Editing a minibinder against glycine cleavage system protein H

The target is glycine cleavage system protein H from a Gammaproteobacteria bacterium.

Target sequence: MPDRHSWLPSDRVYDSESYLWVKSEPDTEYLQVGIGSPAVESLGELAYLTLAEPGSQVVRGQSVGSMEAAKMTGDIVSPVSGTIVNRNESALENPRMVSTDPYGAGWLLAIEPLSWTTESSQLHDSDSLFELLPVDLRGQHNDA

Starting binder sequence: SEGETLEELLERFEELMERLERIKTPKARSLYERIAIVWEEFLKTATPEQFREGAPKMLRAAIRMLERRLREEAEAAQ

All structures and effects of edits described here are computed predictions, not measurements.

1. The binder with I35L and I37V should, by prediction, bind far less avidly than the starting design, which remains the incumbent. Both edits are in the binder's second helix, where Ile37 rests on target Val59 and Ile35 grazes target Leu114. The variant cannot be placed reliably on the target. Valine is a carbon shorter than isoleucine and leucine branches differently, so even these conservative swaps may spoil a close fit, though their effects cannot be separated.

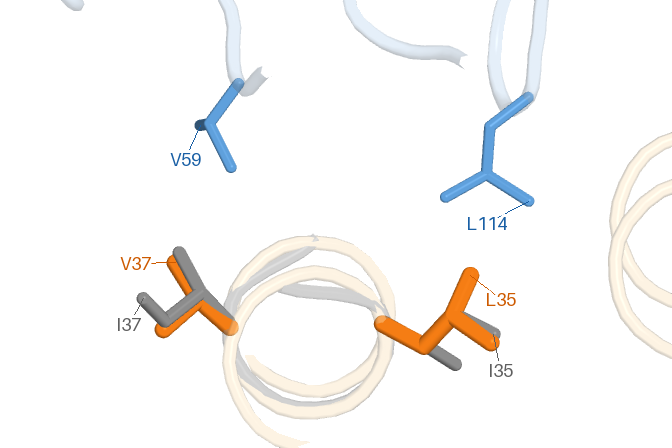
I35L and I37V are overlaid on the earlier pose near target Val59 and Leu114, with old side chains gray, new ones orange and target residues blue. Throughout, dashed lines are the polar contacts of just the one model drawn; some don't hold up in repeat predictions, and the text doesn't count them.

2. Per the model, binding moves upward after F42Y and E53I, and this variant becomes the incumbent. Binder position 42, on helix 2, only brushes target Thr118 with either ring. On helix 3, Glu53 skims target Thr117, while Ile53 has no lasting partner. The binder shifts, however: its Arg34 gains a salt bridge to target Glu119, and its Val38 meets target Thr118 and Glu119. In exchange, binder Leu31 and Arg34 lose their packing against target Gln57, and Arg34 loses a hydrogen bond to target Gln62. The edited residues' own contacts do not explain the gain.

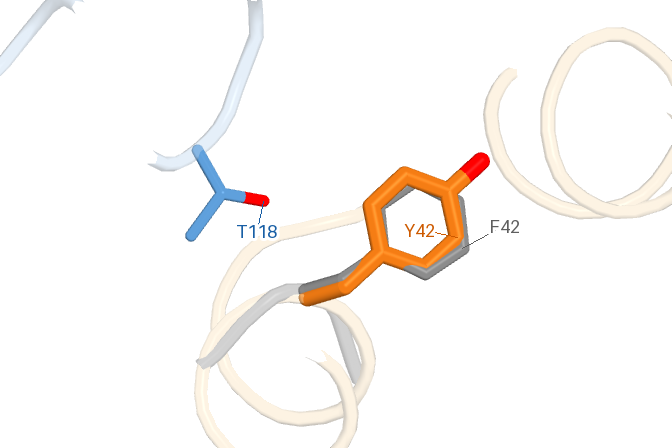
F42Y is shown beside target Thr118, with the old binder superimposed on the new pose.

3. With R69E, the binder appears in the prediction to bind far less tightly, so the incumbent stays. Binder Arg69, on helix 3, only just reaches target Gln57, and the glutamate variant has no dependable placement. So light a contact hardly accounts for the drop. One possibility is that swapping a positive charge for a negative one is costly against a target that is acidic overall.

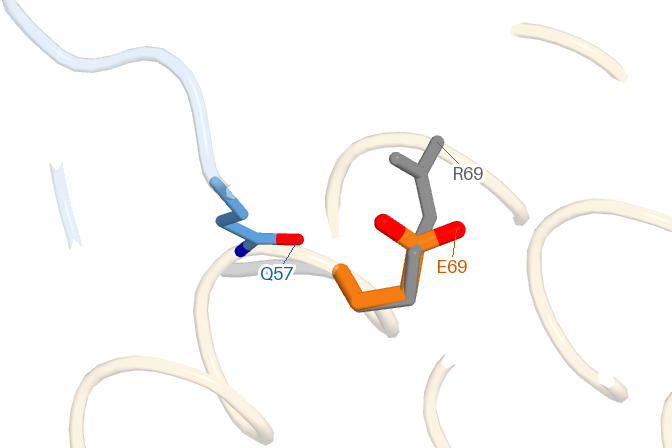
R69E is overlaid on the earlier pose next to target Gln57.

4. When V38A and R68H are modeled, the complex is strongly destabilized, and neither edit is kept. In the incumbent, Val38 on helix 2 nestles against target Leu114, Thr118 and Glu119. Binder Arg68 on helix 3 lies along target Gly55 and Gln57 and hydrogen bonds to the Gly55 backbone. No clear arrangement emerges for the variant. Alanine probably leaves a gap, and histidine lacks arginine's reach, but either edit could be responsible.

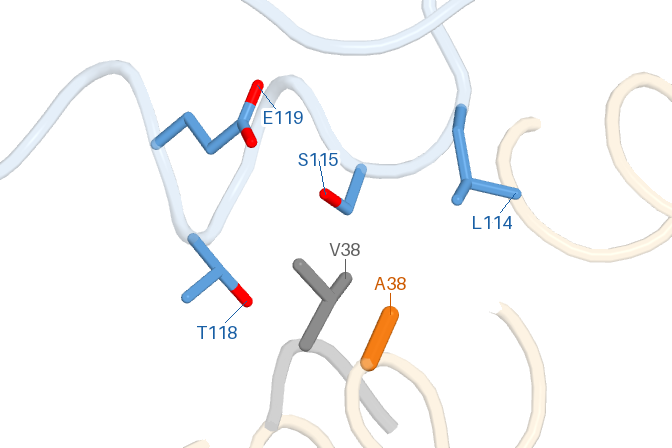
V38A is shown among target Leu114, Ser115, Thr118 and Glu119.

5. With Y42F and A61S, the binder is expected to bind less tightly, and the incumbent stands. Binder Tyr42 lightly touches target Thr118, as binder Ala61 on helix 3 does target Pro113 and Leu114. The variant's position on the target is uncertain. Serine may bring a hydroxyl into a nonpolar spot with nothing to bond to, although this round does not isolate that edit.

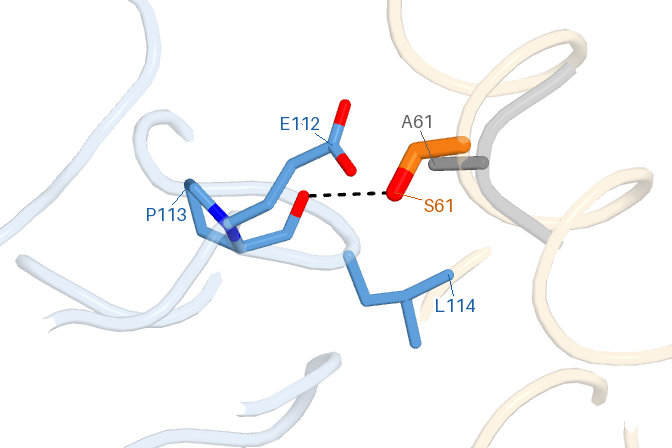
A61S is shown near target Glu112, Pro113 and Leu114.

6. The predicted effect of S30V, E41R and A61N is highly unfavorable for binding, and all three are dropped. On the incumbent's helix 2, Ser30 grazes target Val59 and Glu41 leans on target Thr118, while binder Ala61 borders target Pro113 and Leu114. The variant finds no convincing fit. Arginine reverses the charge at 41, and asparagine adds bulk and polarity at 61. This and the previous round are consistent with position 61 preferring a small nonpolar residue, without proving it.

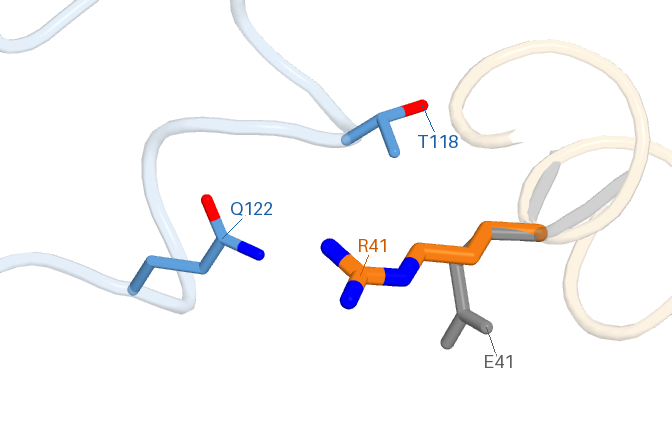
E41R is overlaid on the earlier pose near target Thr118 and Gln122.

7. The binder with M65T is predicted to bind far less avidly than the incumbent, which is retained. Binder Met65 extends from helix 3 onto target Gly82 and Leu114, and also makes a backbone hydrogen bond with target Gln57. With threonine, the model cannot settle on a binding mode. This single edit suggests that the site needs a long, flexible, nonpolar side chain. Threonine is short, polar and branched next to the backbone, which also makes it a poorer helix former.

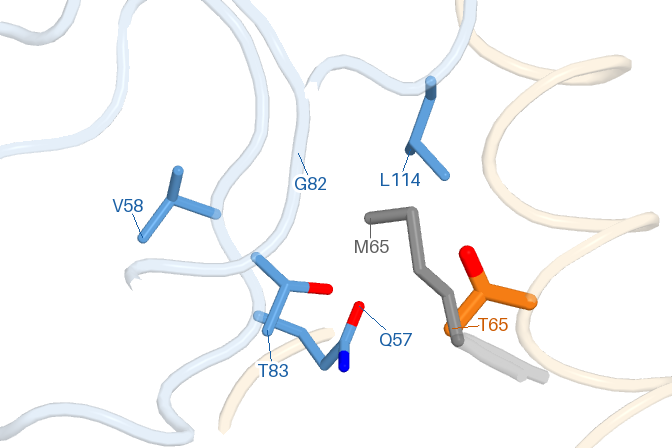
M65T is shown with target Gln57, Val58, Gly82, Thr83 and Leu114.

8. Per the model, binding moves sharply downward after I35W, V38M and M58H, so the incumbent is unchanged. Binder Ile35 and Val38 both press on target Leu114, with Val38 also reaching target Thr118 and Glu119, and binder Met58 on helix 3 covers target Ser115. There is no trustworthy structure for the new complex. Enlarging two neighbors on helix 2 may crowd Leu114, while histidine is stiffer and more polar than the methionine it replaces.

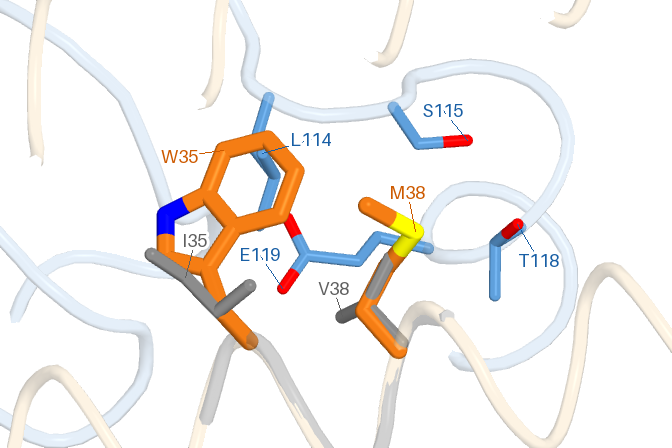
V38M and I35W are overlaid on the earlier pose by target Leu114, Ser115, Thr118 and Glu119.

9. With L31T, R64N and R69F, the modeled binder appears to hold the target far less tightly, and the edits are discarded. Binder Arg64 on helix 3 forms a salt bridge with target Glu112, which neutral asparagine cannot reproduce. Binder Leu31 on helix 2 skims target Gln57 and Val59, and binder Arg69 skims Gln57. The variant's placement is unresolved. Losing two positive charges against an acidic target is a plausible cause, but threonine could also weaken helix 2.

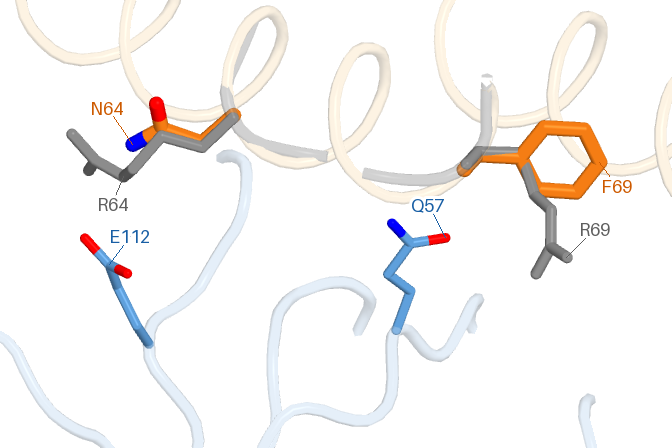
R64N and R69F are overlaid on the earlier pose with target Gln57 and Glu112.

10. When E41Q, M65F and E72Q are modeled, the complex is greatly destabilized, and the incumbent carries on. Before the edits, binder Glu41 sits against target Thr118, binder Met65 against target Gly82 and Leu114, and binder Glu72 on helix 3 at the edge of target Gln57. Afterward, no contacts can be assigned with confidence. A rigid phenyl ring may not fit where methionine can bend, which would agree with round 7, but the two glutamines may contribute as well.

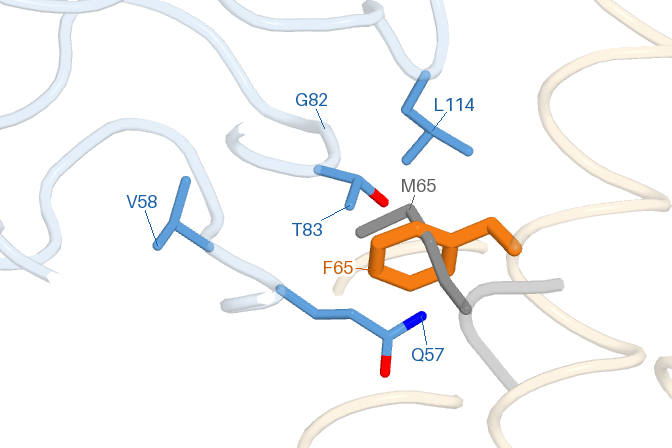
M65F is shown amid target Gln57, Val58, Gly82, Thr83 and Leu114.

11. The computed effect of A36K and A74E is strongly unfavorable for binding, and neither goes forward. Binder Ala36 on helix 2 and Ala74 on helix 3 have no persistent contact with the target, yet the variant loses its defined position. The contacts do not explain this result. An indirect effect on the binder's own helix packing is possible.

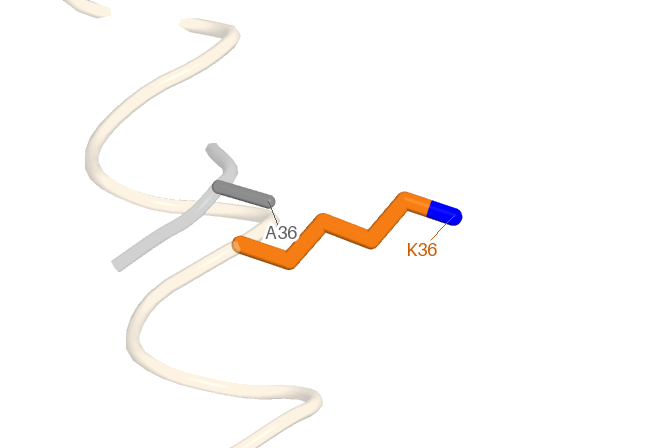
A36K is shown with no target residue near enough to draw.

12. With R22K and R68M, the binder is expected to bind more tightly, and both edits enter the incumbent. Binder position 22, on helix 1, has no regular target partner before or after. Binder Met68 keeps arginine's packing against target Gly55 and Gln57 but gives up the hydrogen bond to the Gly55 backbone. Nearby, the backbone hydrogen bond with target Gln57 passes from binder Met65 to Arg69, and binder Glu72 gains a hydrogen bond to the same glutamine. That rearrangement may underlie the gain, though neither edit can be credited alone.

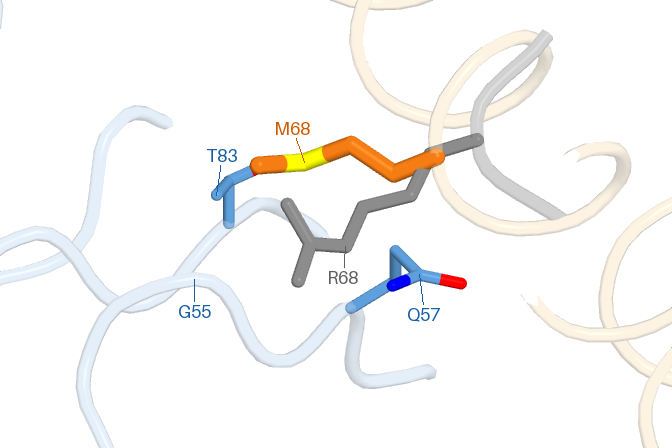
R68M is shown beside target Gly55, Gln57 and Thr83.

13. The binder with R34Y and R69Y should, according to the model, bind far less avidly than the incumbent, and is set aside. Binder Arg34 on helix 2 touches target Val59, hydrogen bonds to target Ser81 and Gln122, and pairs with target Glu119, though it lies near the like charge of target Arg60. Tyr34 instead rests on Val59, Arg60 and Ser81 and hydrogen bonds to Glu119. At binder position 69, the backbone hydrogen bond with target Gln57 fades to a glancing touch. The rings may give up polar interactions without finding enough nonpolar surface in return.

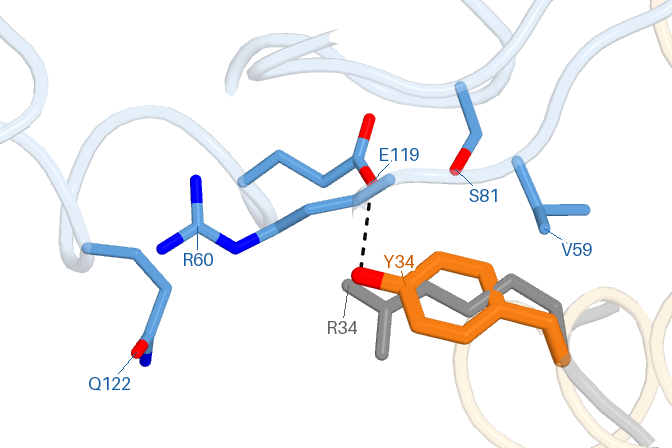
R34Y is shown with target Val59, Arg60, Ser81, Glu119 and Gln122.

14. Per the model, binding moves upward after R34M, giving a new incumbent. The pose shifts, and binder Met34 settles onto target Gln57, Val59, Gly82 and Leu114. Binder Leu31, Ile37 and Met58 gain packing against target Gln57, Val59 and Leu114, respectively. Binder Val38 and Glu41 lose theirs against target Thr118, as does binder Lys57 against target Glu29. The single edit earns the credit despite sacrificing a salt bridge and hydrogen bonds. Tyrosine also removed the charge near target Arg60, so the likelier advantage is a flexible nonpolar chain that fits between Val59 and Leu114.

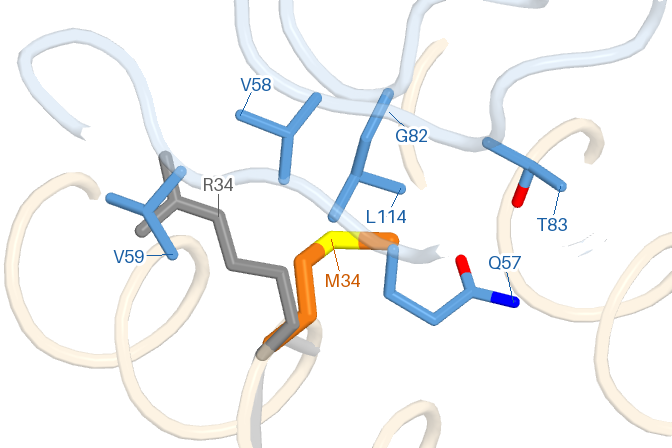
R34M is shown with target Gln57, Val59, Gly82 and Leu114, the old binder superimposed on the new pose.

15. With M58Q, the binder appears in the model to bind less tightly, so the incumbent keeps methionine. Binder Met58 spans target Leu114 and Ser115. Gln58 stays against Ser115 and adds a hydrogen bond to it, but no longer covers Leu114. New packing of binder Ser30 against target Gln57 and binder Ala61 against target Leu114 does not make up the difference. The hydrogen bond probably buys little, since both partners could bond to water instead.

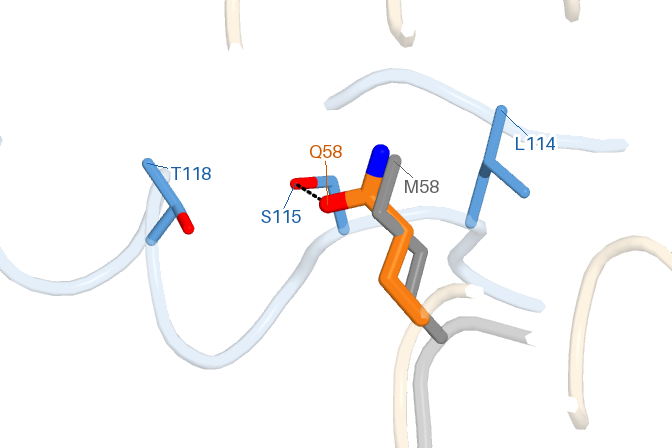
M58Q is shown near target Leu114, Ser115 and Thr118.

16. When Y42F, I53E and M68R are modeled, the complex is greatly stabilized, and the variant becomes the incumbent. All three restore starting residues. Binder Ile53 and Met68 have no sustained target contact at this stage, whereas Glu53 lies against target Thr117 and Arg68 forms a salt bridge with target Glu112. Binder position 42 still just brushes target Thr118, and binder Val38 and Ala61 gain packing against target Val59 and Leu114, respectively. The salt bridge is a plausible contributor, though it is not isolated. Since these same residues were replaced in favorable rounds, their value seems to depend on the pose and the surrounding sequence.

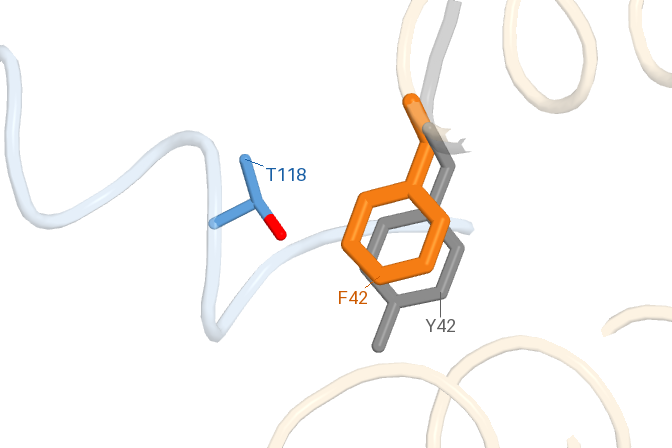
Y42F is shown next to target Thr118.

The best design overall is the one from round 16, which is predicted to bind far better than the start, with a confidently modeled interface. It differs from the start only by R22K and R34M, and of those two positions only 34 contacts the target.

Final binder sequence: SEGETLEELLERFEELMERLEKIKTPKARSLYEMIAIVWEEFLKTATPEQFREGAPKMLRAAIRMLERRLREEAEAAQ

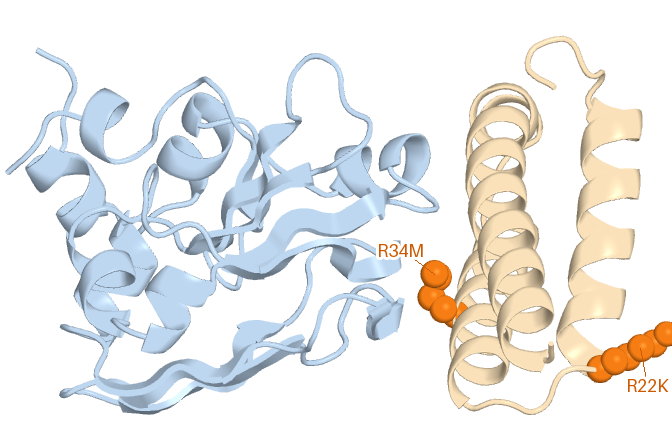
The whole final complex is shown with the target pale blue, the binder pale orange and side chains that differ from the start as orange spheres.

For this target, the predictions favor two helices laying nonpolar side chains over Val59 and Leu114. On binder helix 2, flexible Met34 reaches both, supported by the branched residues Ile35, Ile37 and Val38, with Leu31 against target Gln57. On binder helix 3, they favor methionine at 58 and 65, each backed by a single-edit comparison, and more tentatively a small alanine at 61. At the edges, binder Arg68 supplies a positive partner for target Glu112, and binder Glu53 meets target Thr117.

The predictions disfavor the polar replacements tried at binder positions 58 and 65, and a negative charge at 69. Less certainly, because those edits came in groups, they also argue against aromatic rings at 34, 35 and 65 and against shrinking or enlarging Val38. Around target Leu114, they favor well-fitted nonpolar packing over an extra hydrogen bond.